# Substitutions in a minibinder against a DUF4177 protein

The target is a DUF4177 domain-containing protein from Coriobacteriaceae.

Target sequence: MYRTEVVRQRAFAKDTADAITEKANEMELQGWKLVTSSLVYGPPVKTALVFWREGEQGSEQSTQAAS

Starting binder sequence: SSLPAREFVSLIKNDPNITVYGIVGLLQRLAIAVESKSESTRKLARKLGKSMDDLFDEDENASKEEGIQVLEDFFADNPDAEEVAKILVAIKNQ

The predicted pose of the binder on its target:
């Protein structure tokens, strides 16, 4: 399953980077993996972070697919 | 507050087209401009940027008037920030 989080751009680039890192670490603790990021133009400008996590039904895939 | 600080605040108040997000944009340009300045000037500029960031952390729909208040409070609390104000005036007048 996918989930998108947004991080508002800060005045200083280092503070934006820190905010992105903090969000990514928070999501990783909840089992989400970062897939991609993109800018969403404002106002305010945001960084969209797209995360993916295996759902309960998808955590065990069958290896019996035919061929 | 210093003369450049009052000048900058006046420029923001008197520009009907600038929004609170436009103020953030000016601070982003400030962040670049201070890279060549003294450590004290860089630290003061970053302090202003963080004060503005804190406004949005408390209220994602902060108004222009609230943004102006952050500027006024910063310059009142940091009288040694005259160079930051001069740089902001220069940026706004570009």
């Amino acid at each position: 399953m996918y989930r998108t989080e947004v991080v508002r751009q800060r005045a200083f680039a280092k503070d934006t980077a820190d905010a992105i890192t903090e969000k990514a670490n928070e999501m990783e603790l909840q089992g989400w993996k970062l897939v991609t990021s993109s800018l969403v133009y404002g106002p305010p400008v945001k960084t969209a972070l797209v995360f993916w996590r295996e759902g309960e039904q998808g955590s065990e895939q069958s290896t019996q697919a035919a061929s | 507050s210093s003369l450049p600080a009052r000048e900058f605040v006046s420029l923001i108040k008197n520009d009907p087209n600038i929004t609170v997000y436009g103020i953030v944009g000016l601070l982003q340009r400030l962040a670049i401009a201070v890279e060549s300045k003294s450590e004290s000037t860089r630290k003061l500029a970053r302090k202003l940027g963080k004060s503005m960031d804190d406004l949005f952390d408390e209220d994602e729909n902060a108004s222009k008037e609230e943004g102006i208040q952050v500027l006024e409070d910063f310059f009142a609390d940091n009288p040694d920030a005259e160079e930051v104000a001069k740089i902001l005036v220069a940026i706004k007048n570009q």

All structures and binding changes described here are computed predictions, not laboratory measurements.

## Round 1

Q: Is predicted binding to the target worse or better with R46M/D53N in the binder?

A: Far worse, so the starting design remains the template, the best design so far. In its third helix, R46 forms a salt bridge with target D15, and D53 forms one with target R8. The variant has no reliable pose. Removing both charges probably costs these pairings, though the two effects cannot be separated.

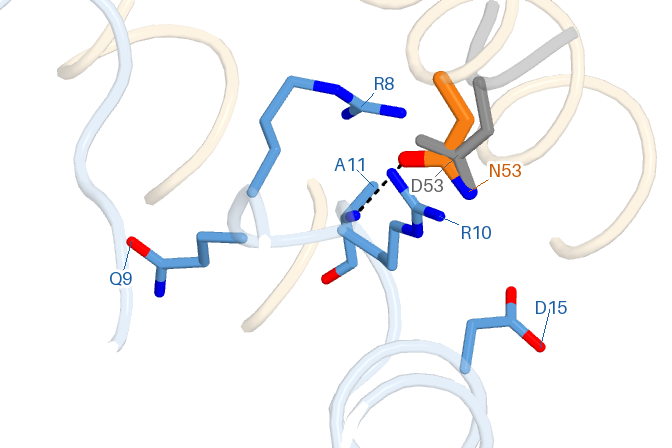
D53N near target R8, R10 and A11, with the old side chain gray, the new one orange and target residues blue. In every panel, a dashed line is a polar contact in that particular model; the text counts only contacts that most of the models share.

## Round 2

Q: If the Q28M/R46A variant were made, would it lose grip on the target?

A: Yes, its grip is predicted to loosen. Binder Q28, in the second helix, hydrogen-bonds to target Q9 and the R10 backbone, whereas methionine only rests against Q9 and A11. Binder A46 still meets target F12 but gives up K14 and the D15 salt bridge. Nonpolar contact seems a poor trade for these polar links.

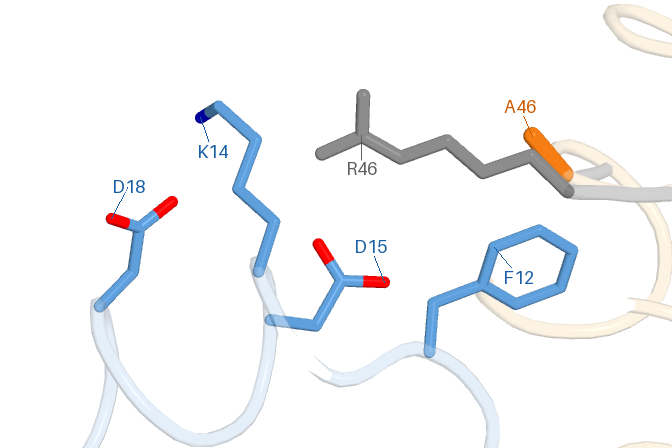
R46A beside target F12, K14 and D15.

## Round 3

Q: Is Q28F/A31Y an improvement over the template for binding the target?

A: No, it is a large predicted step backward. Phenylalanine cannot supply the hydrogen bonds of binder Q28, and tyrosine adds a ring where the small A31, a helical turn away, lies against target F12. Crowding is plausible, but the modelled complex is too uncertain to show it.

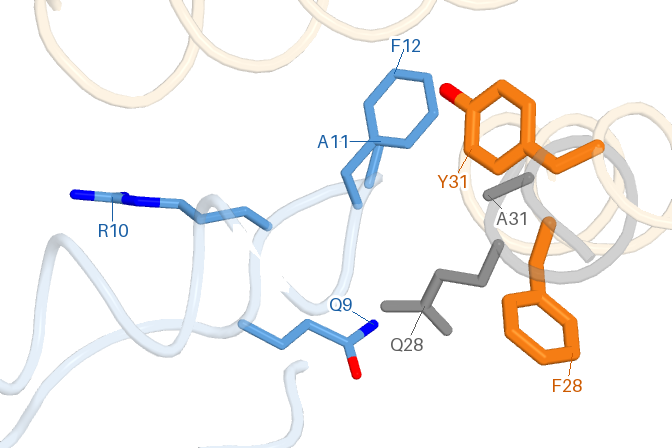
Q28F/A31Y with target Q9, R10, A11 and F12.

## Round 4

Q: Is binding worse or better with Q28Y/D53Y?

A: Far worse in the prediction, with no dependable placement of the binder. In the template, D53 pairs with target R8, lies against R10 and hydrogen-bonds to the A11 backbone, while binder Q28 holds the same loop. Two bulky tyrosines probably cannot reproduce this close polar fit.

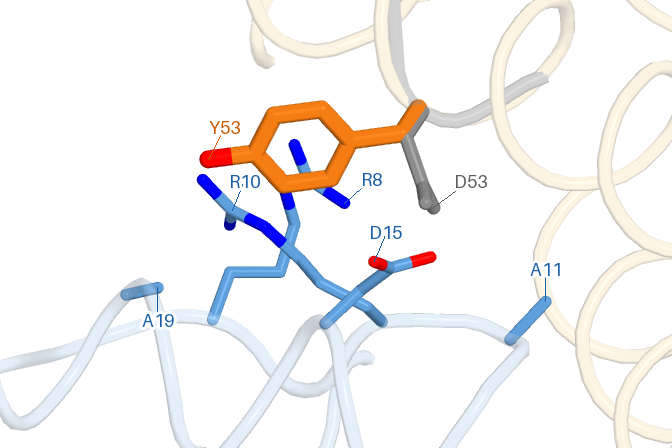
D53Y laid onto the template's pose, near target R8, R10, A11 and D15.

## Round 5

Q: Would the R46K/G49V variant lose grip on the target?

A: Yes, its modelled grip loosens. Lysine keeps the charge that binder R46 offers target D15, but is shorter. Valine adds a branched side chain where binder G49 only grazes target A11. Either reach or crowding could matter, and the pose is too doubtful to say which.

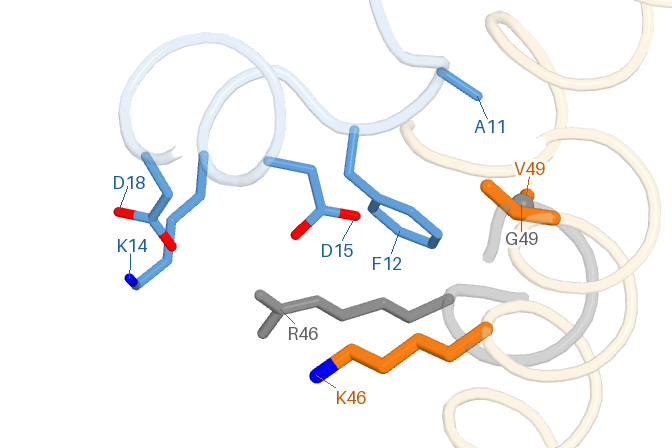
R46K/G49V alongside target A11, F12, K14 and D15.

## Round 6

Q: Does A31M/R46L improve on the template?

A: No, predicted binding falls sharply, and no trustworthy pose emerges. Both original binder residues touch target F12, so hydrophobic replacements might seem suitable. However, leucine cannot pair with target D15, and methionine may need more room than alanine leaves.

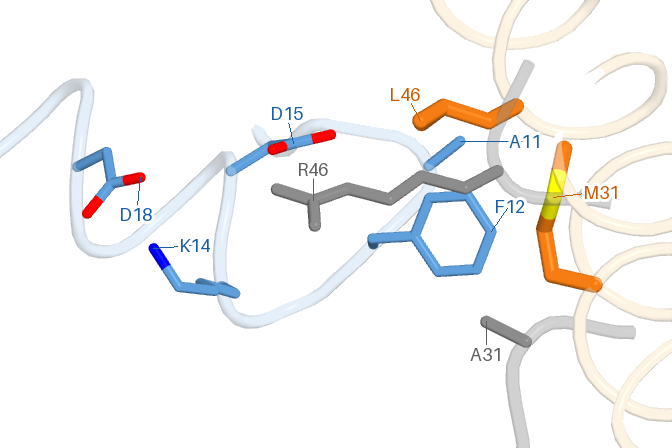
A31M/R46L near target A11, F12, K14 and D15.

## Round 7

Q: Does Q28I/A31V make binding worse or better?

A: Much worse, as computed. Isoleucine removes the amide that bonds to target Q9 and R10, and valine adds bulk beside target F12. Both branch close to the backbone, which helices generally disfavor. These remain possible causes, since the binder cannot be placed with confidence.

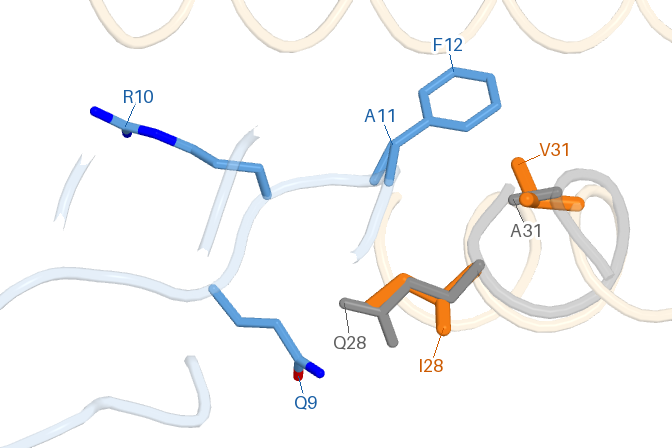
Q28I/A31V with target Q9, R10, A11 and F12.

## Round 8

Q: If E7K/R42K were made, would the binder lose grip?

A: No, its expected grip stays about the same, and the template is kept. Binder positions 7 and 42, in the first and third helices, make no lasting target contact before or after. That probably explains why even a charge reversal is tolerated.

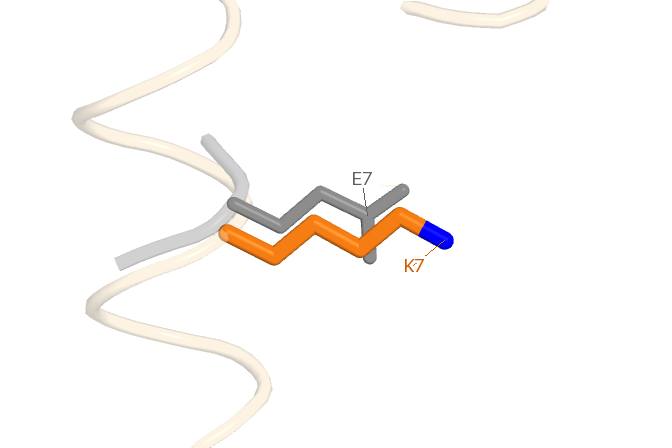
E7K, with no target residue close enough to draw.

## Round 9

Q: Is Q28V/A31L an improvement over the template?

A: No, it is a major predicted setback, without a reliable pose. Valine cannot hydrogen-bond to the target loop as binder Q28 does, and leucine may crowd target F12. Every enlargement of binder A31 so far comes with another interface substitution, so its own cost is unknown.

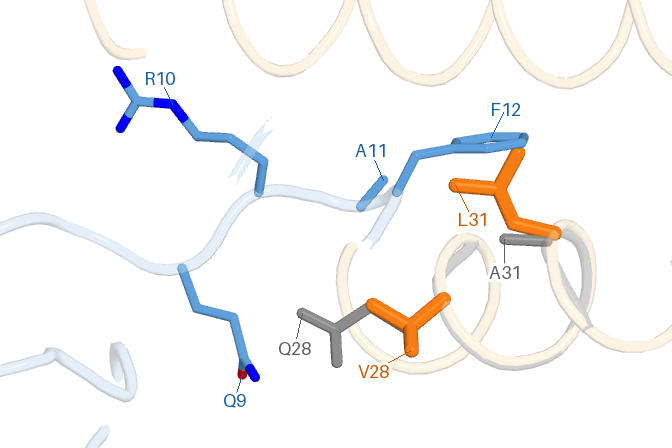
Q28V/A31L laid onto the template's pose, beside target Q9, R10, A11 and F12.

## Round 10

Q: Is binding to the target worse or better with R46Y/F56L?

A: Far better by prediction, and this variant becomes the template. Binder Y46 keeps contact with target F12 and trades the D15 salt bridge for a hydrogen bond and packing. It also removes a positive charge near target K14, plausibly relieving repulsion. Farther along the third helix, L56 rests against target R8, as phenylalanine does in the starting design. The contacts change more at position 46, but the gain belongs to the pair.

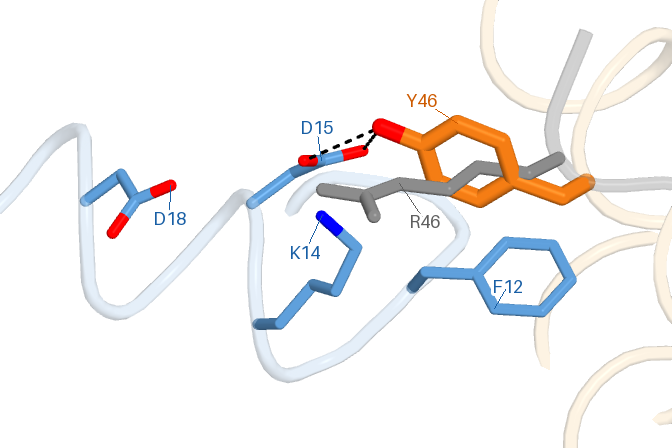
R46Y beside target F12, K14 and D15.

## Round 11

Q: Would L27H/Y46K loosen the new template's grip?

A: Yes, its predicted grip weakens greatly, leaving the pose unresolved. Lysine takes away the ring against target F12 and may restore repulsion with target K14. Histidine puts a polar group in the second helix, where binder L27 just brushes target A11, and could add to the damage.

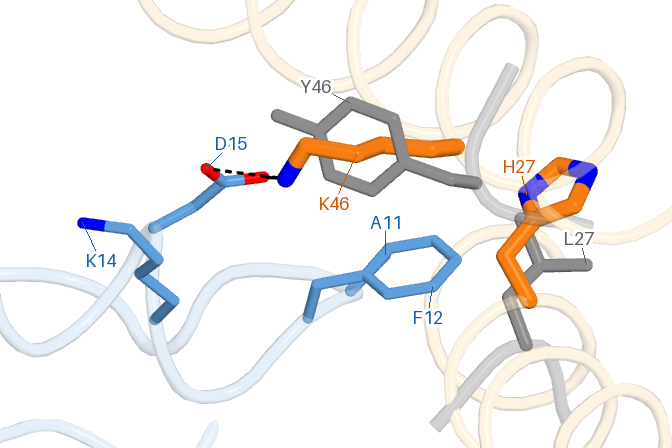
L27H/Y46K with target A11, F12, K14 and D15.

## Round 12

Q: Is Q28E/Y46E an improvement for binding the target?

A: No, it is a long step backward in the prediction. Binder E28 hydrogen-bonds to target Q9 but loses the bond to the R10 backbone, perhaps because glutamate lacks glutamine's hydrogen donor. Binder E46 still touches target F12 but sets a negative charge beside D15, a likely repulsion. Elsewhere, binder K50 gains a salt bridge to target D15, while binder D53 loses its bond to the target A11 backbone.

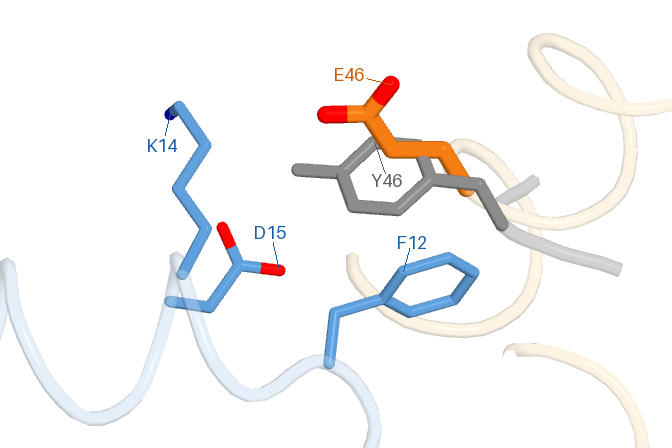
Y46E near target F12, K14 and D15.

## Round 13

Q: Is binding worse or better with Y21W/Q28A?

A: Predicted binding is far worse. At binder position 21, in the second helix, tryptophan extends contact from target P44 to P43 and R8 as well. However, binder A28 loses the bond to the target R10 backbone and only skims Q9 and A11, and binder L56 comes away from target R8. The broader aromatic contact apparently does not offset these losses.

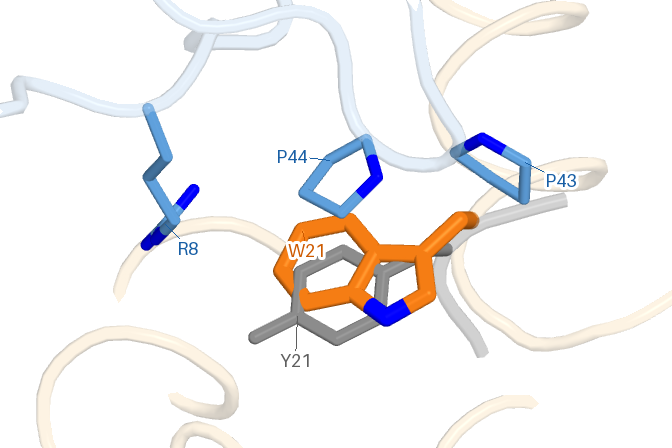
Y21W with target R8, P43 and P44.

## Round 14

Q: If Y46K/V89I were made, would it lose grip on the target?

A: Yes, a looser grip is expected. Binder K46 touches target F12 and forms a salt bridge with D15. Position 89, in the binder's fifth helix, has no stable target contact with either side chain, so Y46K is the likelier cause. A neutral, hydrogen-bonding ring seems to suit this patch better than a positive charge.

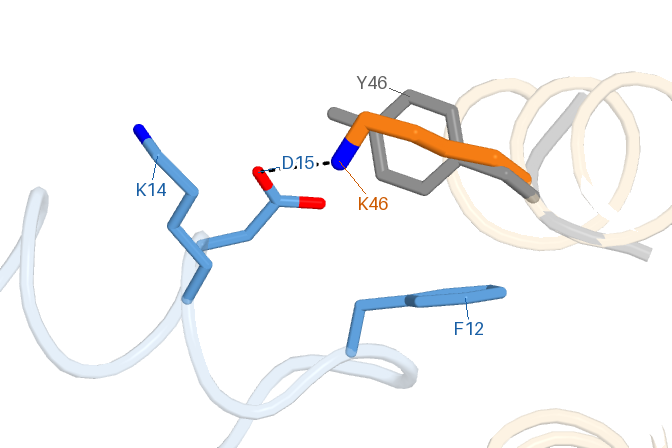
Y46K beside target F12, K14 and D15.

## Round 15

Q: Does L27W/L56K improve on the template?

A: No, computed binding is much poorer, with no convincing bound arrangement. Lysine brings a positive charge where binder L56 lies against the positive target R8. Tryptophan may also be too large for binder position 27, near target A11.

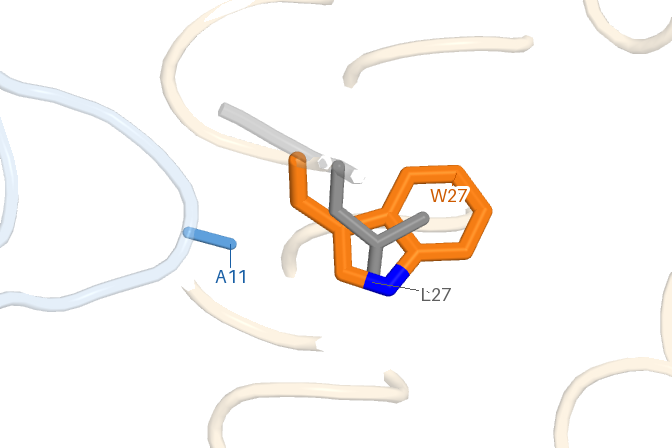
L27W near target A11.

## Round 16

Q: Does L56M/D57I make binding worse or better?

A: Far worse, as modelled. Binder D57 forms salt bridges with target R8 and R10, whereas isoleucine merely touches R10. Binder M56 makes no steady contact, and the unchanged D53 loses its salt bridge and backbone hydrogen bond to target R8. This suggests that the contacts around R8 support one another.

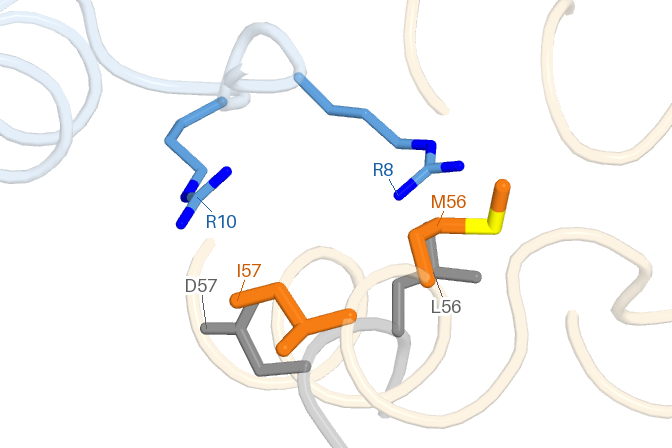
L56M/D57I with target R8 and R10.

## Round 17

Q: Would the V24H/K43R variant lose grip on the target?

A: No, its predicted grip tightens, and both substitutions enter the template. Binder V24, in the second helix, scarcely reaches target Q9 and A11. Histidine lies against target R10 and hydrogen-bonds to the A11 backbone, and binder Q28 regains a bond to target Q9 that the previous template lacks. Binder position 43 makes no steady contact either way, so histidine is the more plausible contributor, though it is not tested alone.

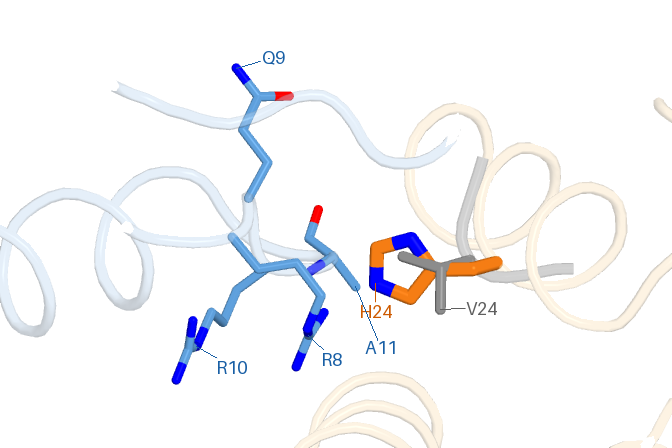
V24H beside target R8, Q9, R10 and A11.

## Round 18

Q: Is A45Y/K50H an improvement over the template?

A: No, it is a large predicted step backward. Both third-helix positions start with only glancing contacts. Binder Y45 and H50 now press against target F12, and H50 hydrogen-bonds to target D15. Binder H24 also gains packing with target A11, and binder E60 a salt bridge with target K46. However, binder A31 loses target F12, and binder Y46 loses its hold on target D15. The new contacts appear to displace more useful ones.

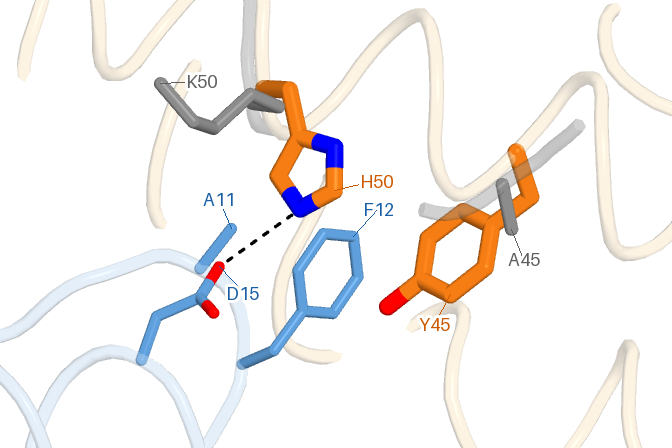
A45Y/K50H with target A11, F12 and D15.

## The best design and what the target favors

The best design carries V24H/K43R/R46Y/F56L, from rounds 10 and 17. It is predicted to bind far better than the start, with a confidently modelled interface.

Final sequence: SSLPAREFVSLIKNDPNITVYGIHGLLQRLAIAVESKSESTRRLAYKLGKSMDDLLDEDENASKEEGIQVLEDFFADNPDAEEVAKILVAIKNQ

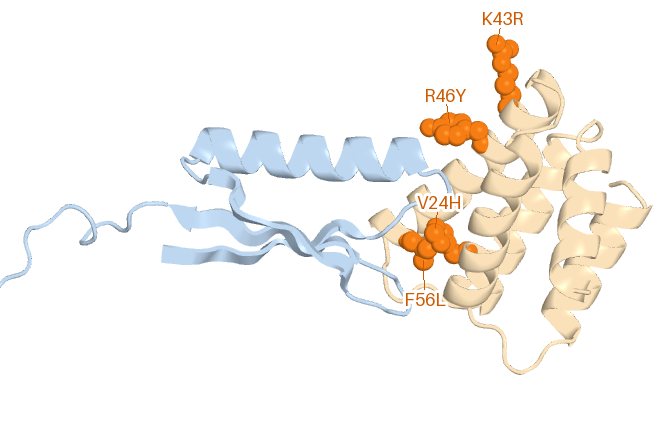
The whole final complex, with the target pale blue, the binder pale orange and side chains that differ from the start as orange spheres.

The predictions favor a binder whose second and third helices hold the target from R8 to D15. On the second helix, they favor hydrogen-bonding side chains, H24 and Q28, to engage the target's loop backbone. The small binder A31 sits against target F12, and the aromatic Y21 against target P43 and P44.

On the third helix, they favor a neutral aromatic with a hydroxyl, Y46, spanning target F12 and D15. Acidic binder residues D53 and D57 complement target R8 and R10, with the nonpolar L56 alongside R8.

The predictions argue against removing those acids, replacing binder Q28, placing either charge at binder position 46, or adding bulk around target F12 from binder positions 31, 45 and 50. Because every round changes two residues, each single-position preference is an inference.